User: Which surface of the target does this 63-residue minibinder cover? The target is an archaeal guanylate kinase-like domain-containing protein.

Target: MSNETKNYPGILILFVGNSGSGKDSIISGVTKKYPPNLKQPLVVKRFITRPSSGYEDNYSITEETFKKMNKQGKFALTWYIYNLFYGIPIEIDNWLKKGNPVIVNVSRTVIHEAQKKYKNCKVIFVKVPFEITRKRIRERGREDGKILKKRIERARTHQSFPHADYVVDNSDNLKDAISQALEYIIRCVQCSR

Starting binder: DAEDARTYRAYFRRVIELFDAGDPRRFSAVLRSYMRWSHERRDARAEAGLPPAGGARSSDDDD

A model of the two together, with the target as the first chain:
């Protein structure tokens, strides 16, 4: 089988890390501080099969709709974790083709698929101490019982990701974590032709 | 903020309506319009020195 890898001028930046690691806060800080003279990054909302909770940062859809969208090729990347389906819209390719960086918050389980599909991509792992992750997971209150236990156990056993291209340390303060991520992303963008 | 949330909900509702109606061209066009709106709004807020637009609820889900 011939497997064609997409070689777009825009870089796909994949943020991974345990629940409560602060990925979205870091992404927000990166976009706020991003140099205005560079092509600005697109931050992508995910499709998710979790019911909407009002003011949302994801596209909440039913599992039925997700499966239909997936069958029709609507997603660039998909994964399943904690009984939820996630999808990144294929429309990210429109930005990547123009040379914009695209930033997505994804599961580490999708990284192999992403690297297979996109030649120009980098993986950032956000590291935070387990105790902080556990506290933040419990404070969210979205899950309880079995799913909560799975999230906490995963956070305990998945405190590193050796396949990451870069590790952002969010154990001390958010401003330092944002600076680490921003400096790395700019370096990647400037080293890319 | 409440205006950004209303805009997000309007685009999201429209995206789902078009998908359900079996109109893949309009589905993609509306979705790209939202993505463009979100992209351009982030630039305008950053240029003005405002914090990034965001909701009250983080999407910081575990991988």
């Amino acid at each position: 089988m011939s497997n064609e890898t997409k070689n777009y001028p825009g870089i796909l930046i994949l943020f991974v890390g345990n629940s409560g690691s602060g990925k979205d806060s870091i992404i927000s800080g990166v976009t706020k501080k991003y140099p205005p003279n560079l092509k600005q990054p697109l931050v992508v909302k995910r499709f998710i099969t979790r019911p909407s909770s009002g003011y949302e940062d994801n596209y909440s859809i039913t599992e039925e709709t997700f499966k239909k969208m997936n069958k029709q090729g609507k997603f660039a990347l998909t994964w399943y974790i904690y009984n939820l389906f996630y999808g990144i819209p294929i429309e990210i390719d429109n930005w990547l083709k123009k040379g914009n960086p695209v930033i997505v918050n994804v599961s580490r389980t999708v990284i192999h698929e992403a690297q297979k599909k996109y030649k120009n991509c980098k993986v950032i792992f956000v590291k935070v101490p387990f105790e902080i992750t556990r506290k933040r997971i419990r404070e969210r209150g979205r899950e309880d019982g079995k799913i909560l236990k799975k999230r906490i156990e995963r956070a305990r056993t998945h405190q590193s990701f050796p396949h990451a291209d870069y590790v952002v340390d969010n154990s001390d303060n958010l401003k330092d974590a944002i600076s680490q991520a921003l400096e790395y992303i700019i370096r990647c963008v400037q080293c890319s032709r | 903020d409440a205006e950004d949330a209303r805009t997000y909900r309007a685009y999201f509702r429209r995206v789902i309506e078009l998908f359900d109606a079996g109109d893949p061209r309009r589905f993609s066009a509306v979705l790209r319009s939202y993505m463009r709106w979100s992209h351009e709004r982030r630039d305008a807020r950053a240029e003005a020195g405002l914090p990034p637009a965001g909701g009250a609820r983080s999407s910081d889900d575990d991988d």

Expert: The binder's first two helices cover a surface that includes the target's Tyr59, Met69, Lys74, Glu91 and Trp95. Its acidic tail reaches a basic region around target Lys23, Arg46, Arg108 and Arg154. These structures and all the effects on binding, however plausible, are computed rather than measured.

User: Take the best design so far as the reference for each mutation. Does A56I bring about stronger binding than the start?

Expert: No; predicted binding about matches the reference. Ala56, in the binder's third helix, has no steady partner, and isoleucine only grazes target Arg140, so the extra bulk seems to add little.

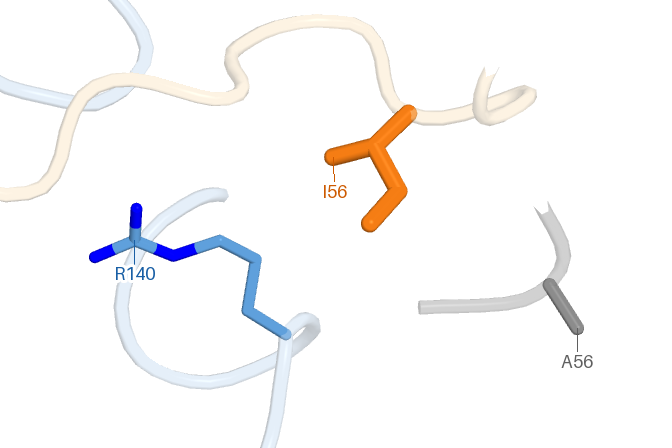
A56I near target Arg140, with the old binder laid onto the new pose, the old side chain gray, the new one orange and target residues blue. These views use one predicted model apiece and draw its polar contacts as dashes; a bond that most other predictions lack is treated as absent in the text.

User: Might the F19V variant be expected to bind more poorly?

Expert: Yes, far poorer binding is expected. Phe19, in the binder's first helix, nestles against target Thr65, Lys68, Met69, Gln72 and Lys74. Valine is probably too short to fill that space, and the variant cannot be placed reliably.

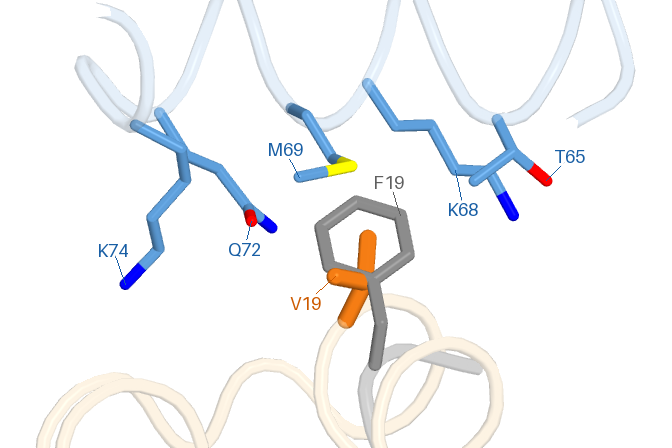
F19V with target Thr65, Lys68, Met69, Gln72 and Lys74.

User: Would you expect F12W to destabilise the complex?

Expert: Yes, the complex is likely destabilised. Binder Phe12, also in the first helix, rests on target Tyr59, Ser60 and Ile61. Tryptophan may be too bulky for that loop, though its own contacts are uncertain.

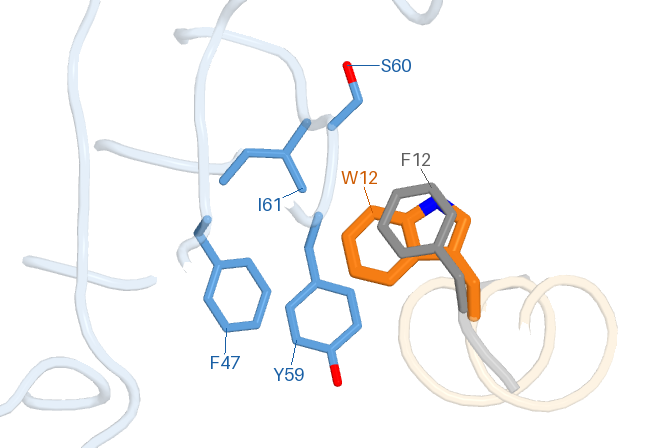
F12W with target Phe47, Tyr59, Ser60 and Ile61.

User: Does G54P strengthen binding?

Expert: No, predicted binding weakens. Gly54 lies in a binder loop and only brushes target Tyr55, so its contacts don't explain this. Proline may restrict a backbone that needs flexibility, but there is no dependable pose to check.

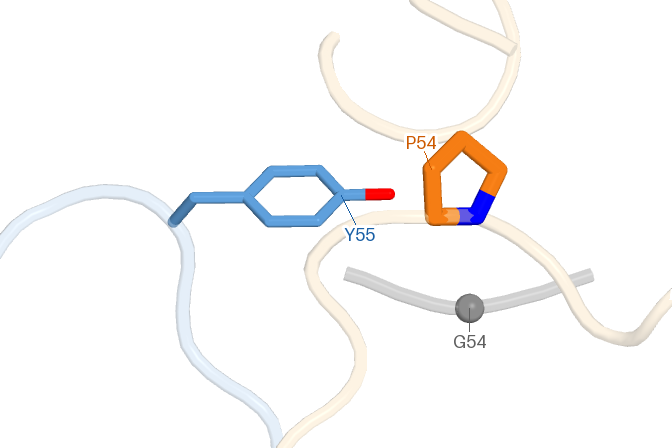
G54P near target Tyr55, with the variant laid onto the earlier pose.

User: Might F12L make for a poorer binder?

Expert: No; it is predicted to bind far better and becomes the reference. Leucine keeps target Tyr59 and Ser60 but gives up Ile61, which binder Ile16 now meets, while binder Tyr8 gains target Tyr55. Given the tryptophan result, a smaller hydrophobic side chain may let this helix settle more closely.

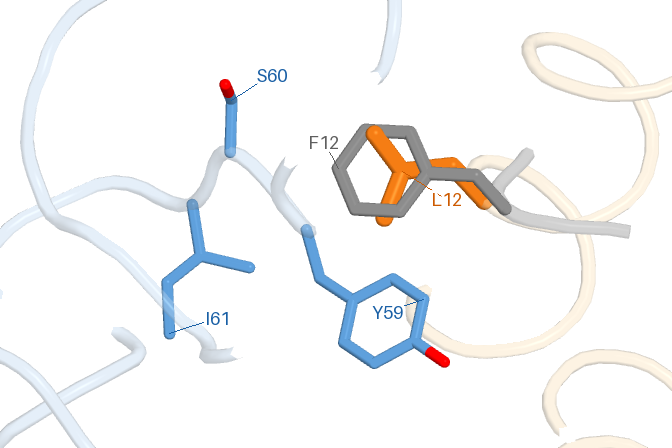
F12L with target Tyr59, Ser60 and Ile61.

User: Would you expect P24D/D62W to destabilise the complex?

Expert: No, the complex is likely stabilised, and both mutations join the reference. In the binder's second helix, Asp24 forms a salt bridge with target Lys74, which proline hardly reached. In the tail, Trp62 trades a salt bridge to target Lys23 for packing against Ile81, Tyr82 and Arg154. Either the new charge pair or the broad ring could be responsible.

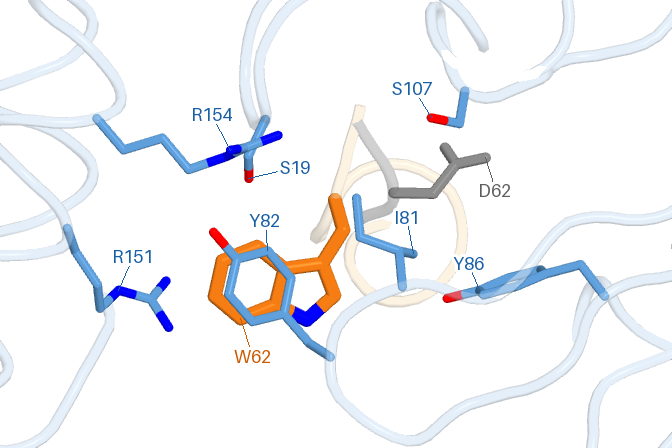
D62W with target residues including Ile81, Tyr82 and Arg154.

User: Does L31W/H39I bring about stronger binding?

Expert: No, modelled binding weakens greatly, leaving no trustworthy pose. In the second helix, binder Leu31 sits against target Phe47 and Glu91, and binder His39 hydrogen-bonds to the target backbone at Pro41 and Val43. Tryptophan may crowd its site, and isoleucine's side chain cannot make those bonds, but the effects cannot be separated.

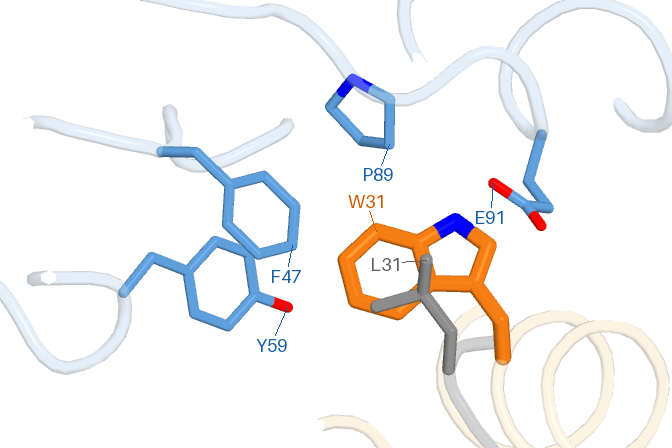
L31W with target Phe47, Tyr59, Pro89 and Glu91.

User: Might F19A be expected to bind more poorly?

Expert: Yes, much poorer binding is expected, and the binder's placement becomes uncertain. A methyl group presumably leaves empty most of the space the ring filled between target Thr65 and Lys74.

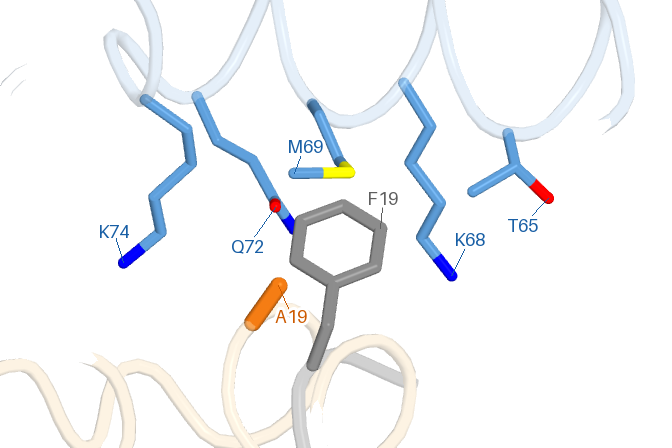
F19A with target Thr65, Lys68, Met69, Gln72 and Lys74.

User: Would Y8H/R32I destabilise the complex?

Expert: No, stability likely stays about the same, and the reference stands. Binder His8 loses tyrosine's hydrogen bonds to the target backbone at Asn58 and Ser60. Binder Ile32 keeps arginine's packing against target Glu91 and Trp95, though not Asn94. The contacts don't explain why these losses cost so little.

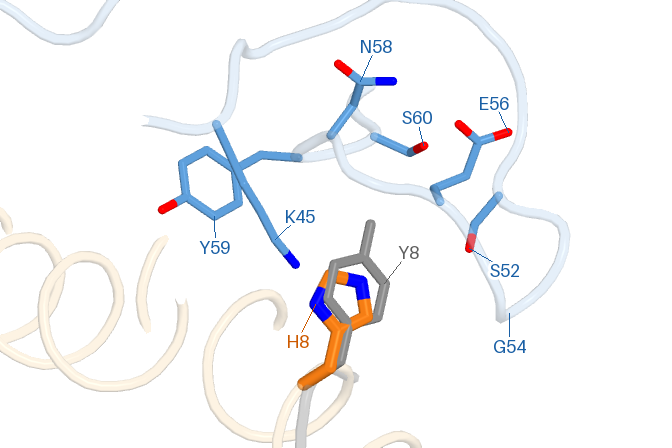
Y8H with target residues including Lys45, Asn58 and Ser60.

User: Does H39V/D61Q improve on the reference?

Expert: No, binding is predicted to weaken. Binder Val39 still touches target Leu42 but lacks histidine's bonds to the backbone. In the tail, Gln61 replaces a salt bridge to target Arg140 with a hydrogen bond to Arg46. Either loss could matter.

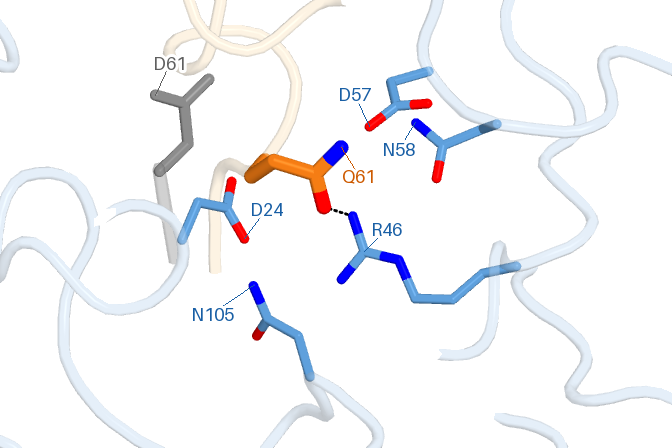
D61Q near target Arg46, Asp57 and Asn58, with the old binder laid onto the new pose.

User: Might the D60T design bind more poorly?

Expert: No; predicted binding is similar, so the reference stays. Binder Asp60 pairs with target Lys23 but also lies near the target's negative Asp24. Threonine, which just skims target Ser19 and Arg140, removes both attraction and repulsion, and these may cancel.

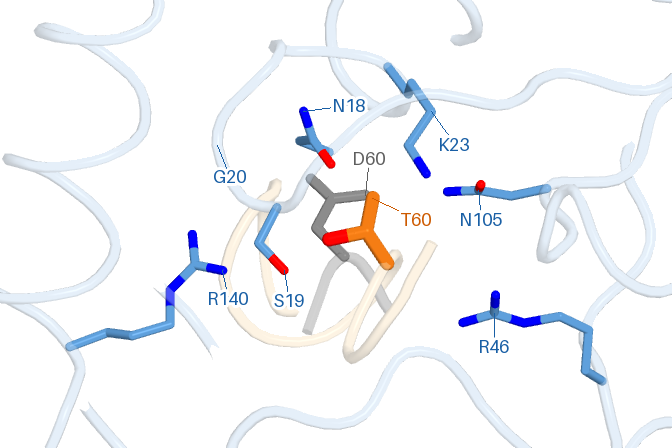
D60T with target residues including Ser19, Lys23 and Arg140.

User: Would you expect D24L/R32P to destabilise the complex?

Expert: Yes, it is likely much less stable. Binder Leu24 forfeits the salt bridge to target Lys74. Binder Pro32 still meets target Glu91 and Trp95, but proline can distort a helix, and nearby binder Ser28 loses its hydrogen bond to Glu91. Both mutations may contribute.

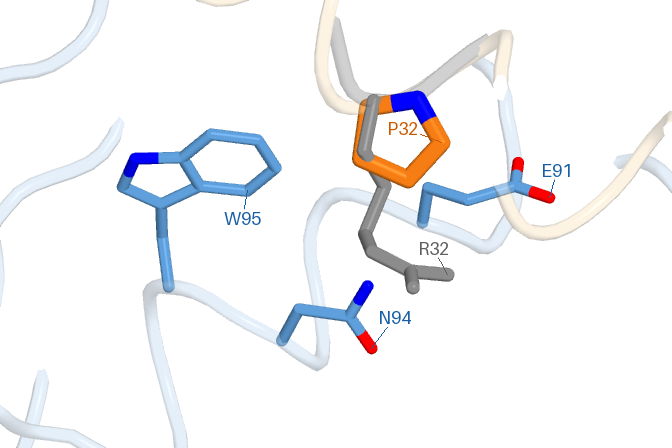
R32P with target Glu91, Asn94 and Trp95.

User: Does F19Y/A53I bring about stronger binding?

Expert: No, computed binding is far weaker. Binder Tyr19 adds hydrogen bonds to target Gln72 and the Met69 backbone but loses Lys68. In the binder's loop, Ile53 exchanges packing against target Tyr55 for a backbone hydrogen bond to Lys45. Binder Ile16 and Ser38 also lose contacts, so the new bonds may come at the cost of overall fit. Neither mutation is tested alone.

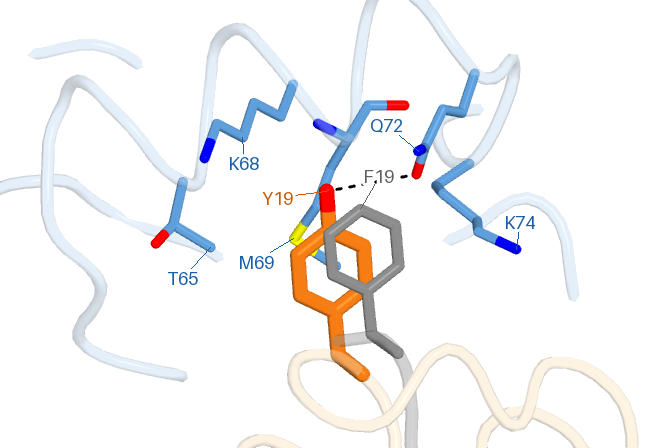
F19Y with target Thr65, Lys68, Met69, Gln72 and Lys74.

User: Might F27V/R42W be expected to bind more poorly?

Expert: Yes, far poorer binding is expected, with no reliable placement. In the second helix, binder Phe27 leans on target Met69 and Lys74, while binder Arg42 forms salt bridges with target Asp24 and Asp57. Shrinking the former or removing the latter's charge could each loosen the helix's hold.

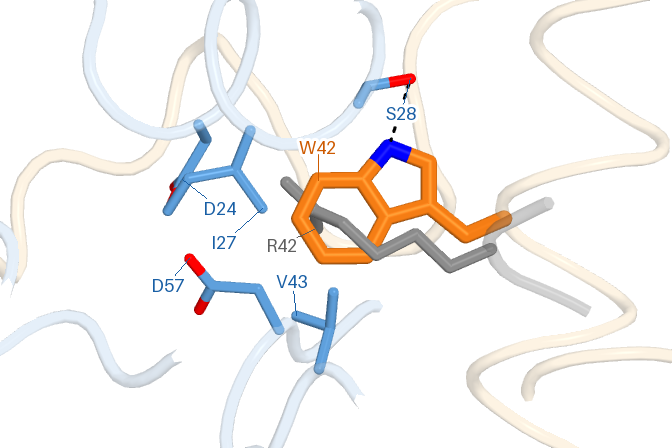
R42W with target Asp24, Ile27, Ser28, Val43 and Asp57.

User: Would you expect S38T/H39Y to make the complex less stable?

Expert: Yes, it is likely destabilised. Binder Thr38 loses serine's hydrogen bond to target Tyr59. Binder Tyr39 lies against target Gln40, Pro41 and Leu42 without histidine's bonds to the backbone. The larger pair seems to suit these polar contacts less well.

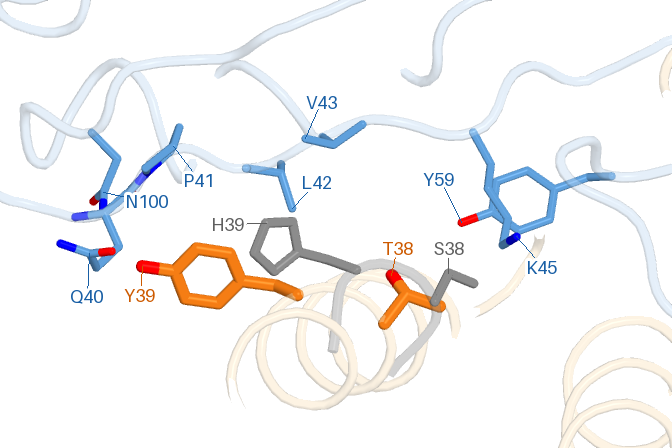
S38T/H39Y with target residues including Pro41, Leu42, Lys45 and Tyr59.

User: Might F19M weaken binding?

Expert: Yes, a large loss is expected, and the pose is uncertain. Methionine is hydrophobic and fairly long, so its result suggests that the site around target Met69 and Lys74 needs phenylalanine's flat, rigid shape.

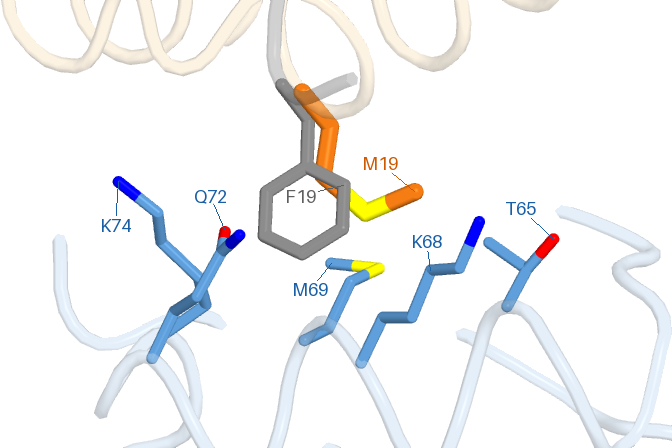
F19M with target Thr65, Lys68, Met69, Gln72 and Lys74.

User: Would R32I/W62D destabilise the complex?

Expert: Yes, lower stability is predicted. Binder Ile32 again keeps target Glu91 and Trp95, while binder Asp62 makes only glancing contacts in place of tryptophan's packing against target Ile81, Tyr82 and Arg154. R32I is tolerated alongside Y8H, which hints that the lost ring matters, without isolating it.

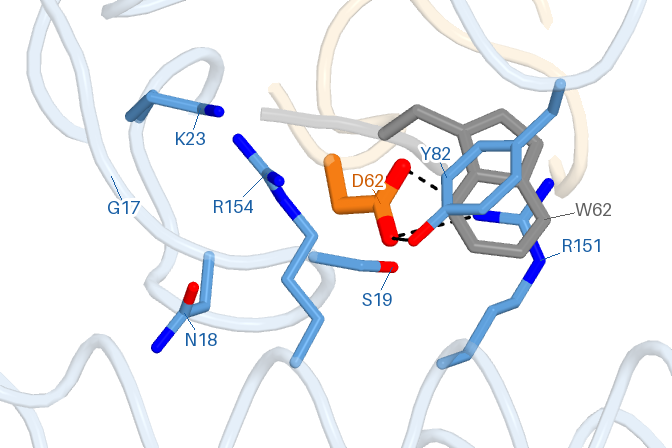
W62D with target residues including Lys23, Tyr82 and Arg154.

User: Does Y34F/D43V bring about stronger binding?

Expert: Yes, stronger binding is predicted, and this becomes the reference. Both mutations lie in the second helix. Binder Phe34 rests on target Tyr59 as tyrosine did, and binder Val43 gives up aspartate's hydrogen bond to target Thr31. The contacts don't explain the gain, though less polar side chains may shed water more easily.

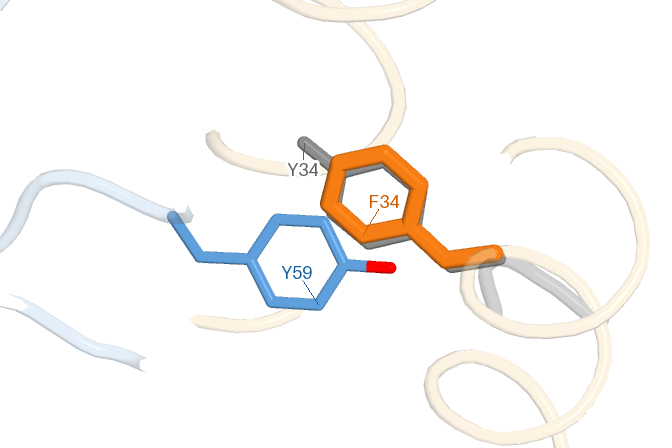
Y34F with target Tyr59.

User: Which design is best overall?

Expert: The one carrying F12L/P24D/Y34F/D43V/D62W. It is predicted to bind far better than the start, with a confidently modelled interface.

Final binder: DAEDARTYRAYLRRVIELFDAGDDRRFSAVLRSFMRWSHERRVARAEAGLPPAGGARSSDDWD

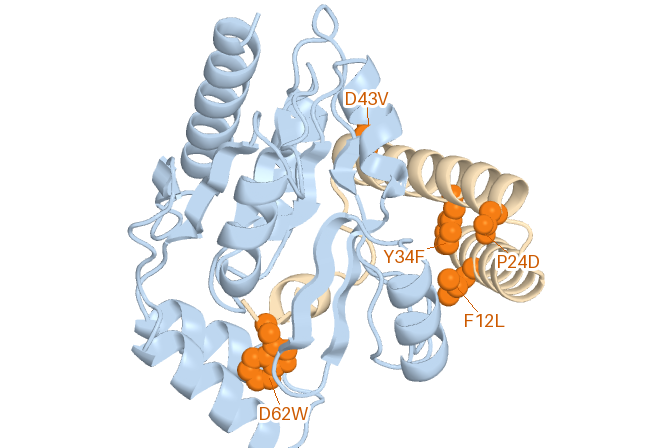
The final complex, with the target pale blue, the binder pale orange and side chains that differ from the start as orange spheres.

User: What does this target want from a binder?

Expert: The predictions most clearly favor two side chains on the binder's first helix: phenylalanine at 19, beside target Met69, and leucine rather than an aromatic ring at 12.

The evidence elsewhere comes largely from paired mutations and is less certain. On the second helix, it favors Phe27 and Leu31 for packing, Ser38 and His39 for hydrogen bonds, and the less polar Phe34 and Val43. Charges do well when matched, with binder Asp24 facing target Lys74 and binder Arg42 facing target Asp24 and Asp57. In the tail, it favors an acidic Asp61 near the target's arginines and a large ring at 62 against target Ile81 and Tyr82.

Binder positions 8, 32, 56 and 60 appear to tolerate some change. The predictions argue against replacing Phe19, putting tryptophan at 12 or proline at 54 and, more tentatively, putting tryptophan at 31 or proline at 32.